Interviewer: What is the target?

Designer: It is the probable divalent-cation tolerance protein CutA homolog from Encephalitozoon.

Interviewer: Here is its sequence: MKRPFAVSVTYPTRESAEESSCELVRRRLAACCQISEITSIYFWKEAIVKETEYKLIAKTFSSLFAGIQEFVAGSHPYEVPEITGMEMHLASRQYLEWMNSCVDDTGQAPNTRQ

The binder is a nanobody, numbered sequentially along its chain, and starts as: QVQLQESGGGLVQAGGSLRLSCAASGRSISRLTMGWYRQAPGKERELVATISILGYGRYADSVRGRFTIARDNAKNTVYLQMNSLNPEDTAVYYCNALKEKFGPSDYYQYWGQGTQVTVSS

Which site are we looking at?

Designer: A target surface spanning helices around Glu19 and Ser75, strands bearing Tyr42, Trp44, Glu51 and Glu53, and loops at Pro12 and His76 to Val80. All structures and binding effects here are computed predictions, not experimental findings.

Interviewer: What does I53Q/L54F do in CDR2?

Designer: Predicted binding is reduced. The mutations replace aliphatic side chains with an amide and an aromatic ring, but neither this design nor the start can be placed reliably on the target, so contacts offer no explanation.

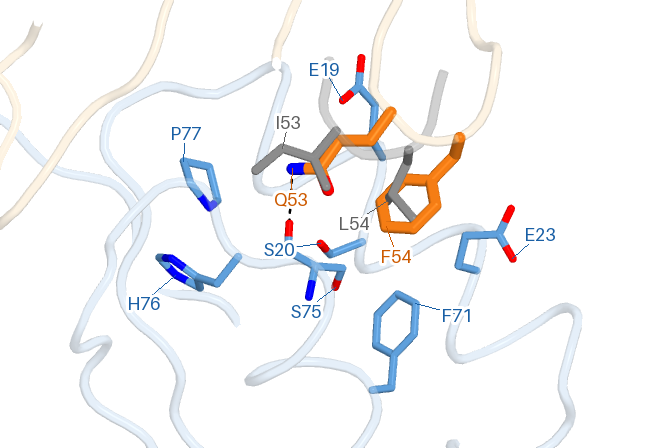
I53Q/L54F, with old side chains gray, new ones orange and target residues, including Glu19, Phe71 and Ser75, blue. In every panel, a dashed line is a polar contact in that particular model; the discussion ignores those that don't recur across predictions.

Interviewer: And E100D, in CDR3?

Designer: It ranks lower than the start, which remains the working design. The acid is shortened, and the pose is still too uncertain to interpret.

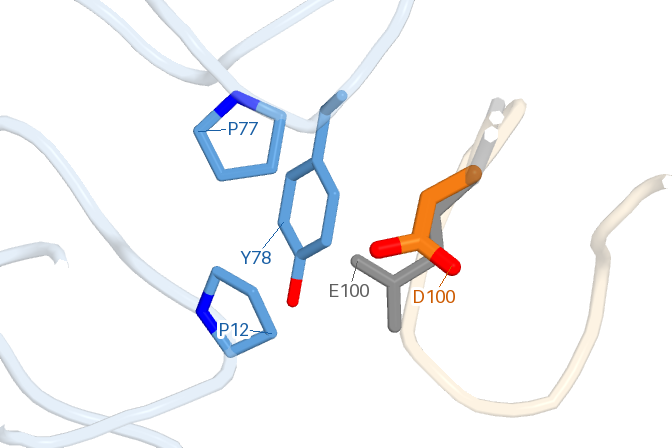
E100D beside target Pro12, Pro77 and Tyr78.

Interviewer: What about K101R/G103F, in the same loop?

Designer: Predicted binding is improved, and this becomes the working design. A credible pose emerges: Arg101 forms backbone-to-backbone hydrogen bonds with target Glu79 and Val80, while Phe103 rests against target Tyr42, offering a ring where glycine has no side chain. Either mutation could be responsible.

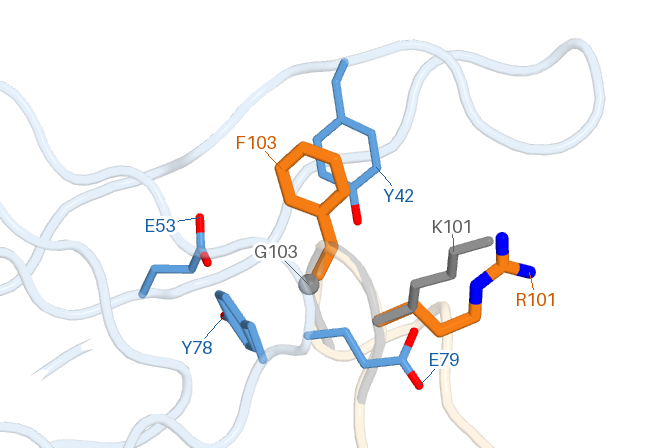
K101R/G103F near target Tyr42, Tyr78 and Glu79.

Interviewer: How does E100Y fare?

Designer: Predicted affinity rises, so it is kept. Tyrosine preserves glutamate's backbone bonds to target Pro77 and Glu79, and extends its packing from Tyr78 to Pro12 and Pro77. An aromatic ring probably suits this cluster of rings better than an acid.

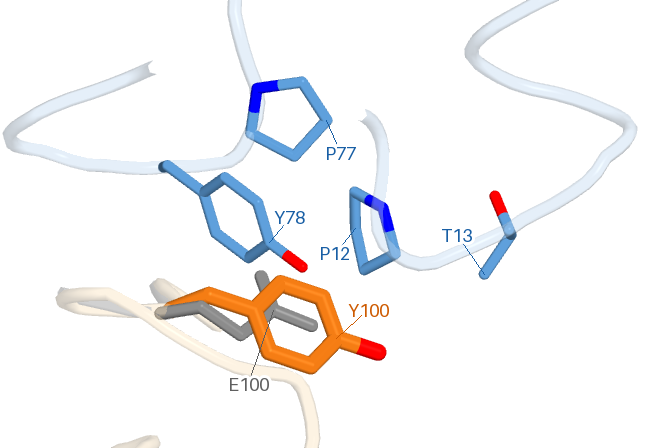
E100Y with target Pro12, Pro77 and Tyr78.

Interviewer: What happens with I53N?

Designer: The modelled interface deteriorates sharply. Asparagine keeps isoleucine's contact with target Ser75 and adds a hydrogen bond to its backbone. However, binder Tyr100 and Arg101 lose their respective backbone bonds to target Glu79 and Val80, suggesting that a CDR2 change can unsettle CDR3.

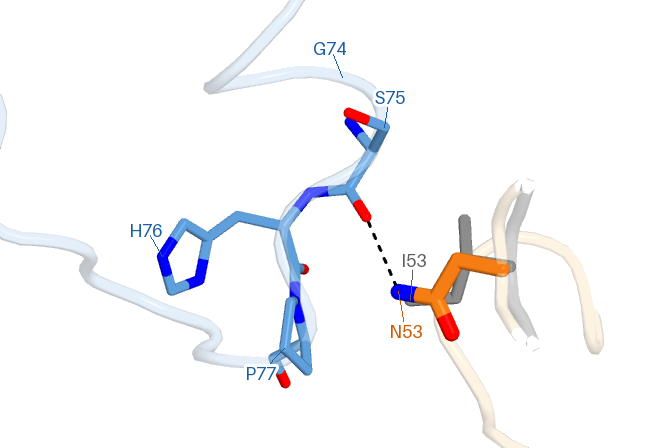
I53N beside target Ser75 and Pro77.

Interviewer: And P104R, in CDR3?

Designer: Predicted binding is essentially unchanged, and proline stays. Both residues lie against target Pro12 and Glu51. Arginine trades packing on target Glu53 for hydrogen bonds with Glu51, Thr52, Glu53 and Tyr78, without evident net benefit.

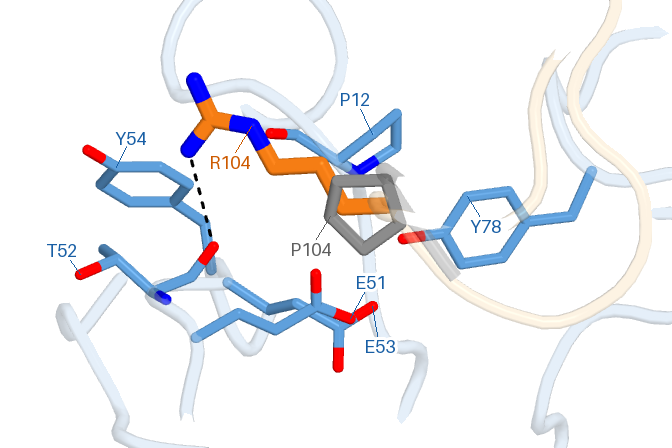
P104R among target Pro12, Glu51, Glu53 and Tyr78.

Interviewer: What comes of R101S/S105A?

Designer: This design ranks lower. Ser101 retains the backbone pairing but loses arginine's packing against target Glu79. Ala105 gains backbone bonds to target Tyr42 and Trp44 while giving up serine's bonds to Glu51. Either loss may matter.

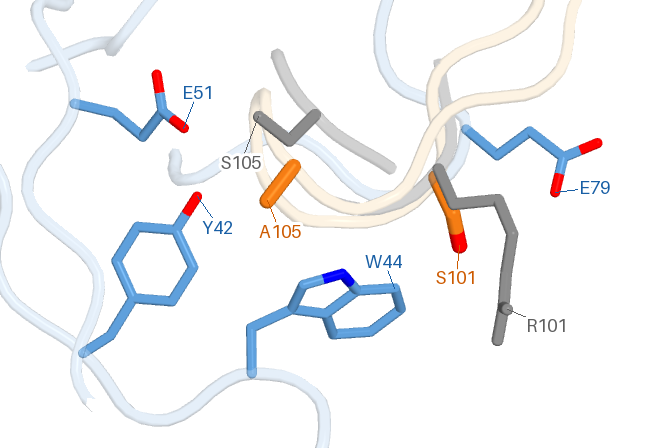
R101S/S105A with target Tyr42, Trp44, Glu51 and Glu79.

Interviewer: How about Y56F/F102M/S105T/D106P?

Designer: Predicted affinity falls steeply, and no dependable pose remains. In the working design, CDR2's Tyr56 hydrogen-bonds to target Glu23 and Arg26, Phe102 touches target Val80, and Ser105 and Asp106 meet target Trp44. Proline might distort CDR3, but no mutation is isolated.

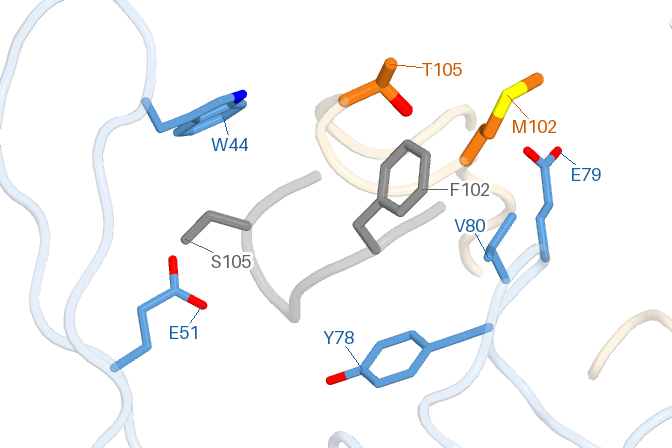
F102M/S105T overlaid on the earlier pose, near target Trp44, Glu51 and Val80.

Interviewer: And R58H/F103G/P104G/Y108E?

Designer: Predicted binding is reduced. In CDR2, Arg58's salt bridge to target Glu19 becomes a histidine hydrogen bond. The glycines surrender packing against target Tyr42, Pro12, Glu51 and Glu53, and may loosen CDR3. Binder position 108 makes little contact either way.

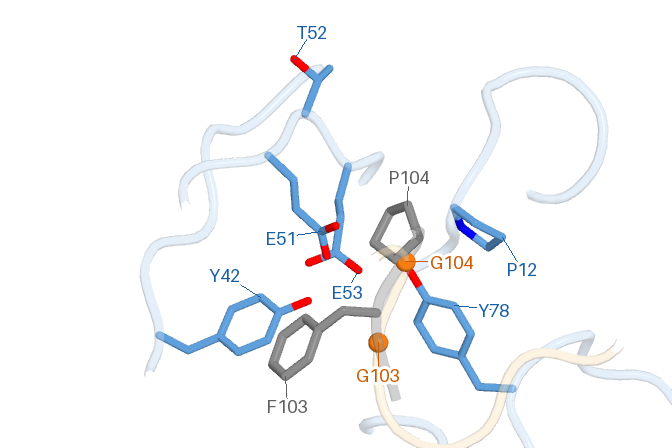
F103G/P104G near target Pro12, Tyr42 and Glu51.

Interviewer: What does R31A/I53L/Y100D/S105F do?

Designer: It ranks far lower, with its placement uncertain. Beforehand, CDR1's Arg31 only grazes the target and Ile53 touches target Ser75. Removing the Tyr100 ring, or the Ser105 hydroxyl that bonds to target Glu51, could plausibly contribute.

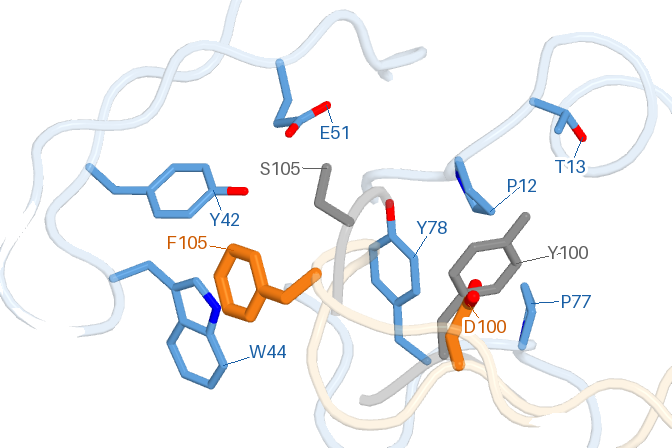
Y100D/S105F with target Pro12, Trp44, Glu51 and Tyr78.

Interviewer: What about R31S/I53T/R101G/D106M?

Designer: Predicted binding is greatly reduced. Ser31 stays peripheral, Thr53 adds a bond to the target's Ser75 backbone, and Met106 reaches target Tyr42 as well as Trp44. But Gly101 loses target Val80, and binder Tyr56 its bond to target Glu23. Those losses, or glycine's flexibility, may outweigh the gains.

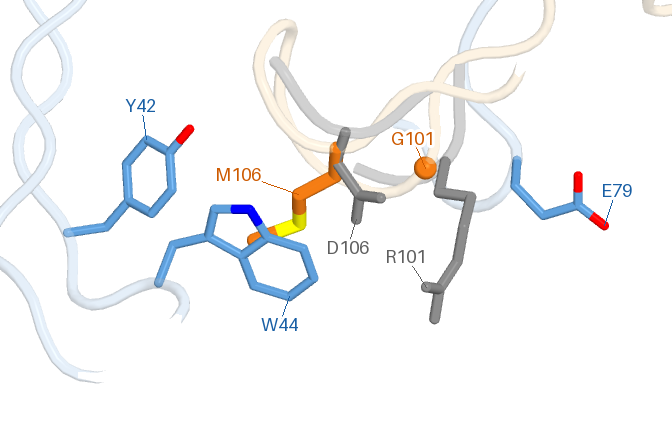
R101G/D106M near target Tyr42, Trp44 and Glu79.

Interviewer: And D106T alone?

Designer: Predicted affinity falls. Threonine removes a negative charge yet sits against target Trp44 as aspartate does, so the contacts leave this unexplained.

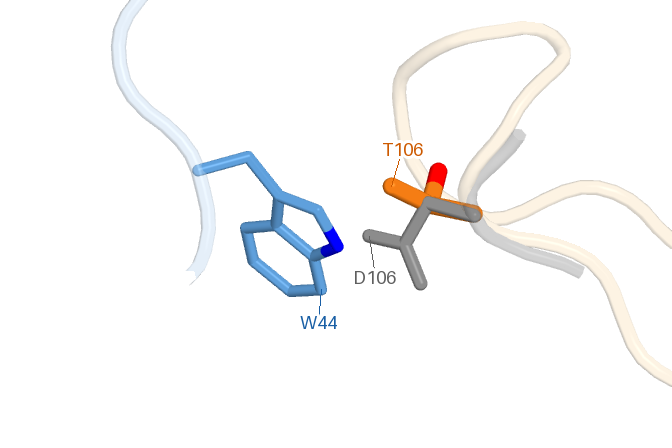
D106T beside target Trp44.

Interviewer: How does F102R compare?

Designer: The modelled interface improves, and the mutation is carried forward. Arginine keeps phenylalanine's contact with target Val80 and adds salt bridges to Glu53 and Glu82, while binder Arg101 gains one to target Glu79. A long, positive side chain seems to suit this acidic patch.

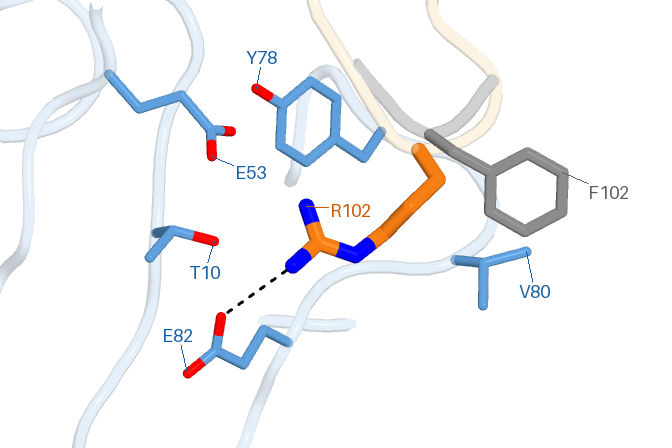
F102R with target Glu53, Val80 and Glu82.

Interviewer: What follows from R58H/R101A?

Designer: The design ranks lower. His58 again replaces the salt bridge to target Glu19 with a hydrogen bond. Ala101 loses both the salt bridge to target Glu79 and the backbone pairing, so the side chain may help position the main chain.

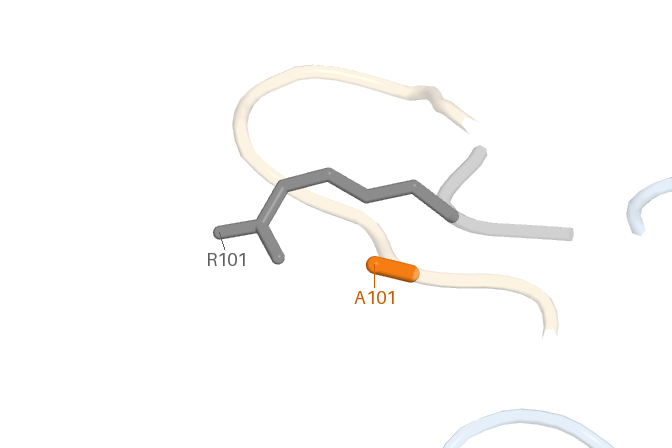
R101A, with the old binder overlaid on the new pose.

Interviewer: And R101D/F103L?

Designer: Predicted binding is reduced. Asp101 keeps the backbone pairing but forfeits the salt bridge, placing a possibly repulsive acid near target Glu79. Leu103 still touches target Tyr42 but no longer Glu53, and binder Lys99 loses contacts too.

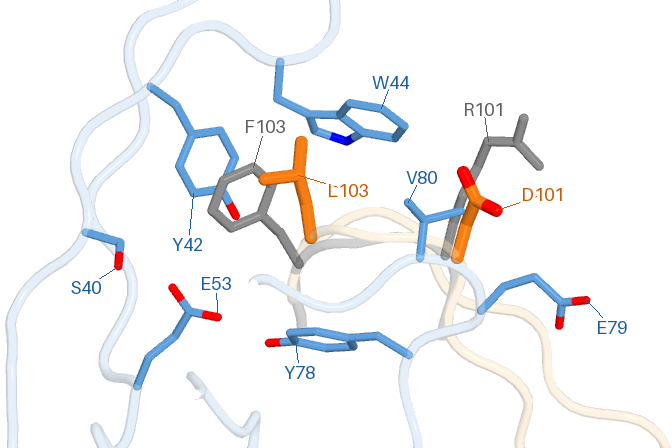
R101D/F103L near target Tyr42, Glu53 and Glu79.

Interviewer: What does T33I/S52A/Y56F/P104V do?

Designer: Predicted affinity rises, making this the working design. In CDR1, Ile33 reaches target Pro77, where threonine has no stable contact. In CDR2, Ala52 exchanges serine's bond to target Glu19 for packing on Glu15, and Phe56 spreads from target Glu19 onto Glu18 and Cys22.

Target Glu19 loses its salbridge partner, binder Arg58, but now bonds to the binder's backbone at 53, 54 and 56. Val104 keeps proline's packing and adds backbone bonds to target Glu53 and Tyr78, perhaps helped by the amide hydrogen that proline lacks. The credit belongs to the set.

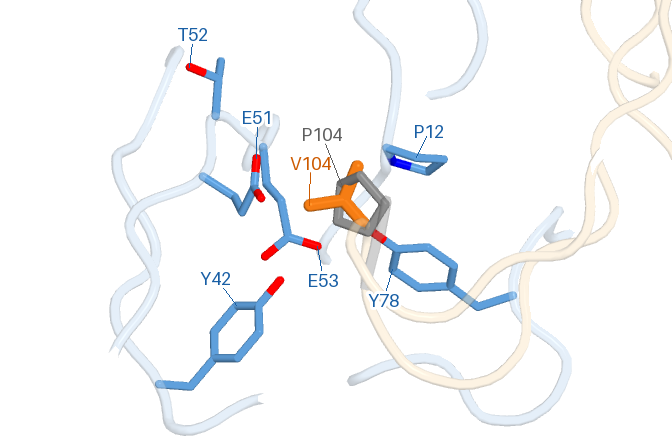
P104V among target Pro12, Glu51, Glu53 and Tyr78.

Interviewer: How about R31H/I33T/Y100K/S105W?

Designer: The modelled interface deteriorates severely, leaving no trustworthy pose. The mutations remove Arg31, now bonded to the target backbone at Ala73 and His76, along with Ile33 and Tyr100, which both touch target Pro77. Tryptophan may also crowd Ser105's place beside target Tyr42 and Trp44.

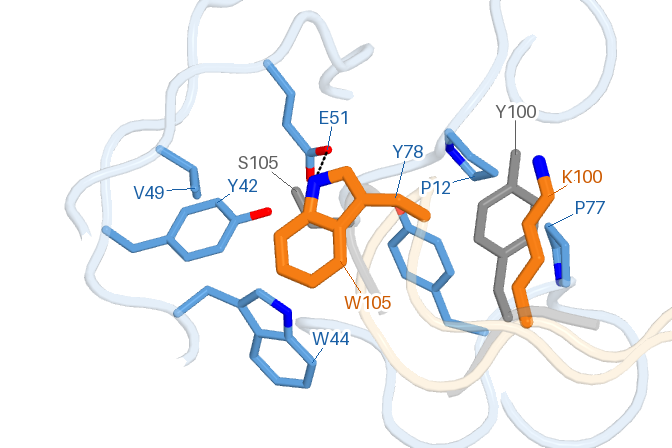
Y100K/S105W with target Tyr42, Trp44, Pro77 and Tyr78.

Interviewer: And I53P/F103M?

Designer: It ranks higher and is adopted. Pro53 keeps target Pro77 but drops Ser75 and the bond to Glu19, while Met103 keeps target Tyr42 but drops Trp44. Elsewhere, binder Arg31 gains target Ser75 and Tyr78, and Ile33 gains target Thr13. Proline might steady CDR2, though local contacts do not explain the gain.

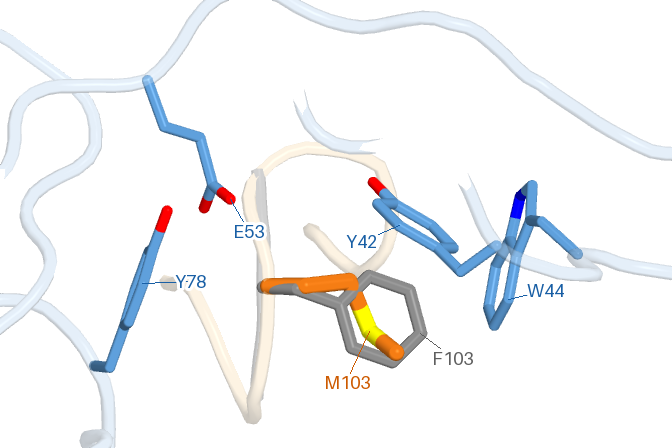
F103M near target Tyr42 and Trp44.

Interviewer: What happens with L54I/R101D?

Designer: Predicted affinity falls greatly, and the pose becomes unreliable. Leu54 nestles against target Glu19, Phe71 and Ser75, where isoleucine's different branching may fit poorly. Asp101 again puts an acid where the binder pairs with target Glu79. Their effects cannot be separated.

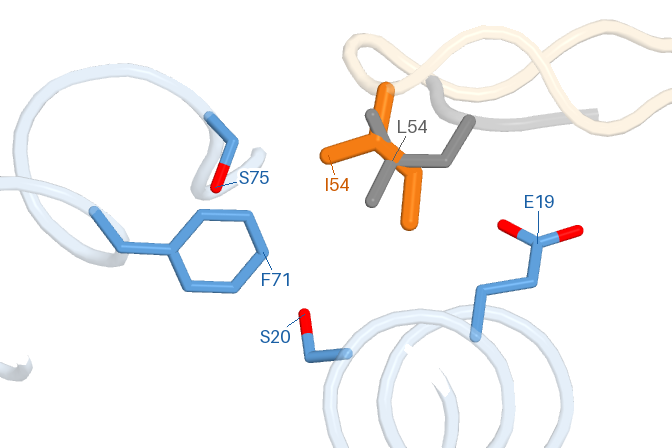
L54I beside target Glu19, Phe71 and Ser75.

Interviewer: Which design is best overall?

Designer: The one carrying T33I/S52A/I53P/Y56F/E100Y/K101R/F102R/G103M/P104V ranks far higher than the start and has a confidently modelled interface. Its sequence is: QVQLQESGGGLVQAGGSLRLSCAASGRSISRLIMGWYRQAPGKERELVATIAPLGFGRYADSVRGRFTIARDNAKNTVYLQMNSLNPEDTAVYYCNALKYRRMVSDYYQYWGQGTQVTVSS

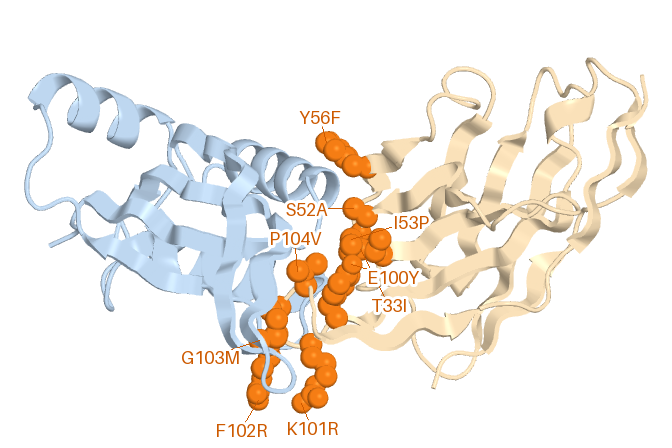
The final complex, with the target pale blue, the binder pale orange and side chains differing from the start as orange spheres.

Interviewer: What does this target want from a binder?

Designer: The predictions favor a CDR3 whose backbone at 100 and 101 pairs with target Glu79 and Val80. Single mutations support tyrosine at 100, against target Pro12, Pro77 and Tyr78, and arginine at 102, although its salt bridges do not persist in the final model. Combined mutations suggest arginine at 101, methionine or phenylalanine at 103 against target Tyr42, valine at 104, and serine at 105 bonding to target Glu51. Beside target Trp44, aspartate is preferred to threonine at 106.

Elsewhere, the favored binder reaches the target backbone with Arg31, offers nonpolar side chains at 33, 52, 53, 54 and 56, and presents its CDR2 backbone to target Glu19. The predictions disfavor asparagine at 53, and combinations with charge at 100, small or acidic residues at 101, glycines at 103 and 104, or bulk at 105. They favor preserving the backbone pairing and its surrounding packing over simply adding hydrogen bonds.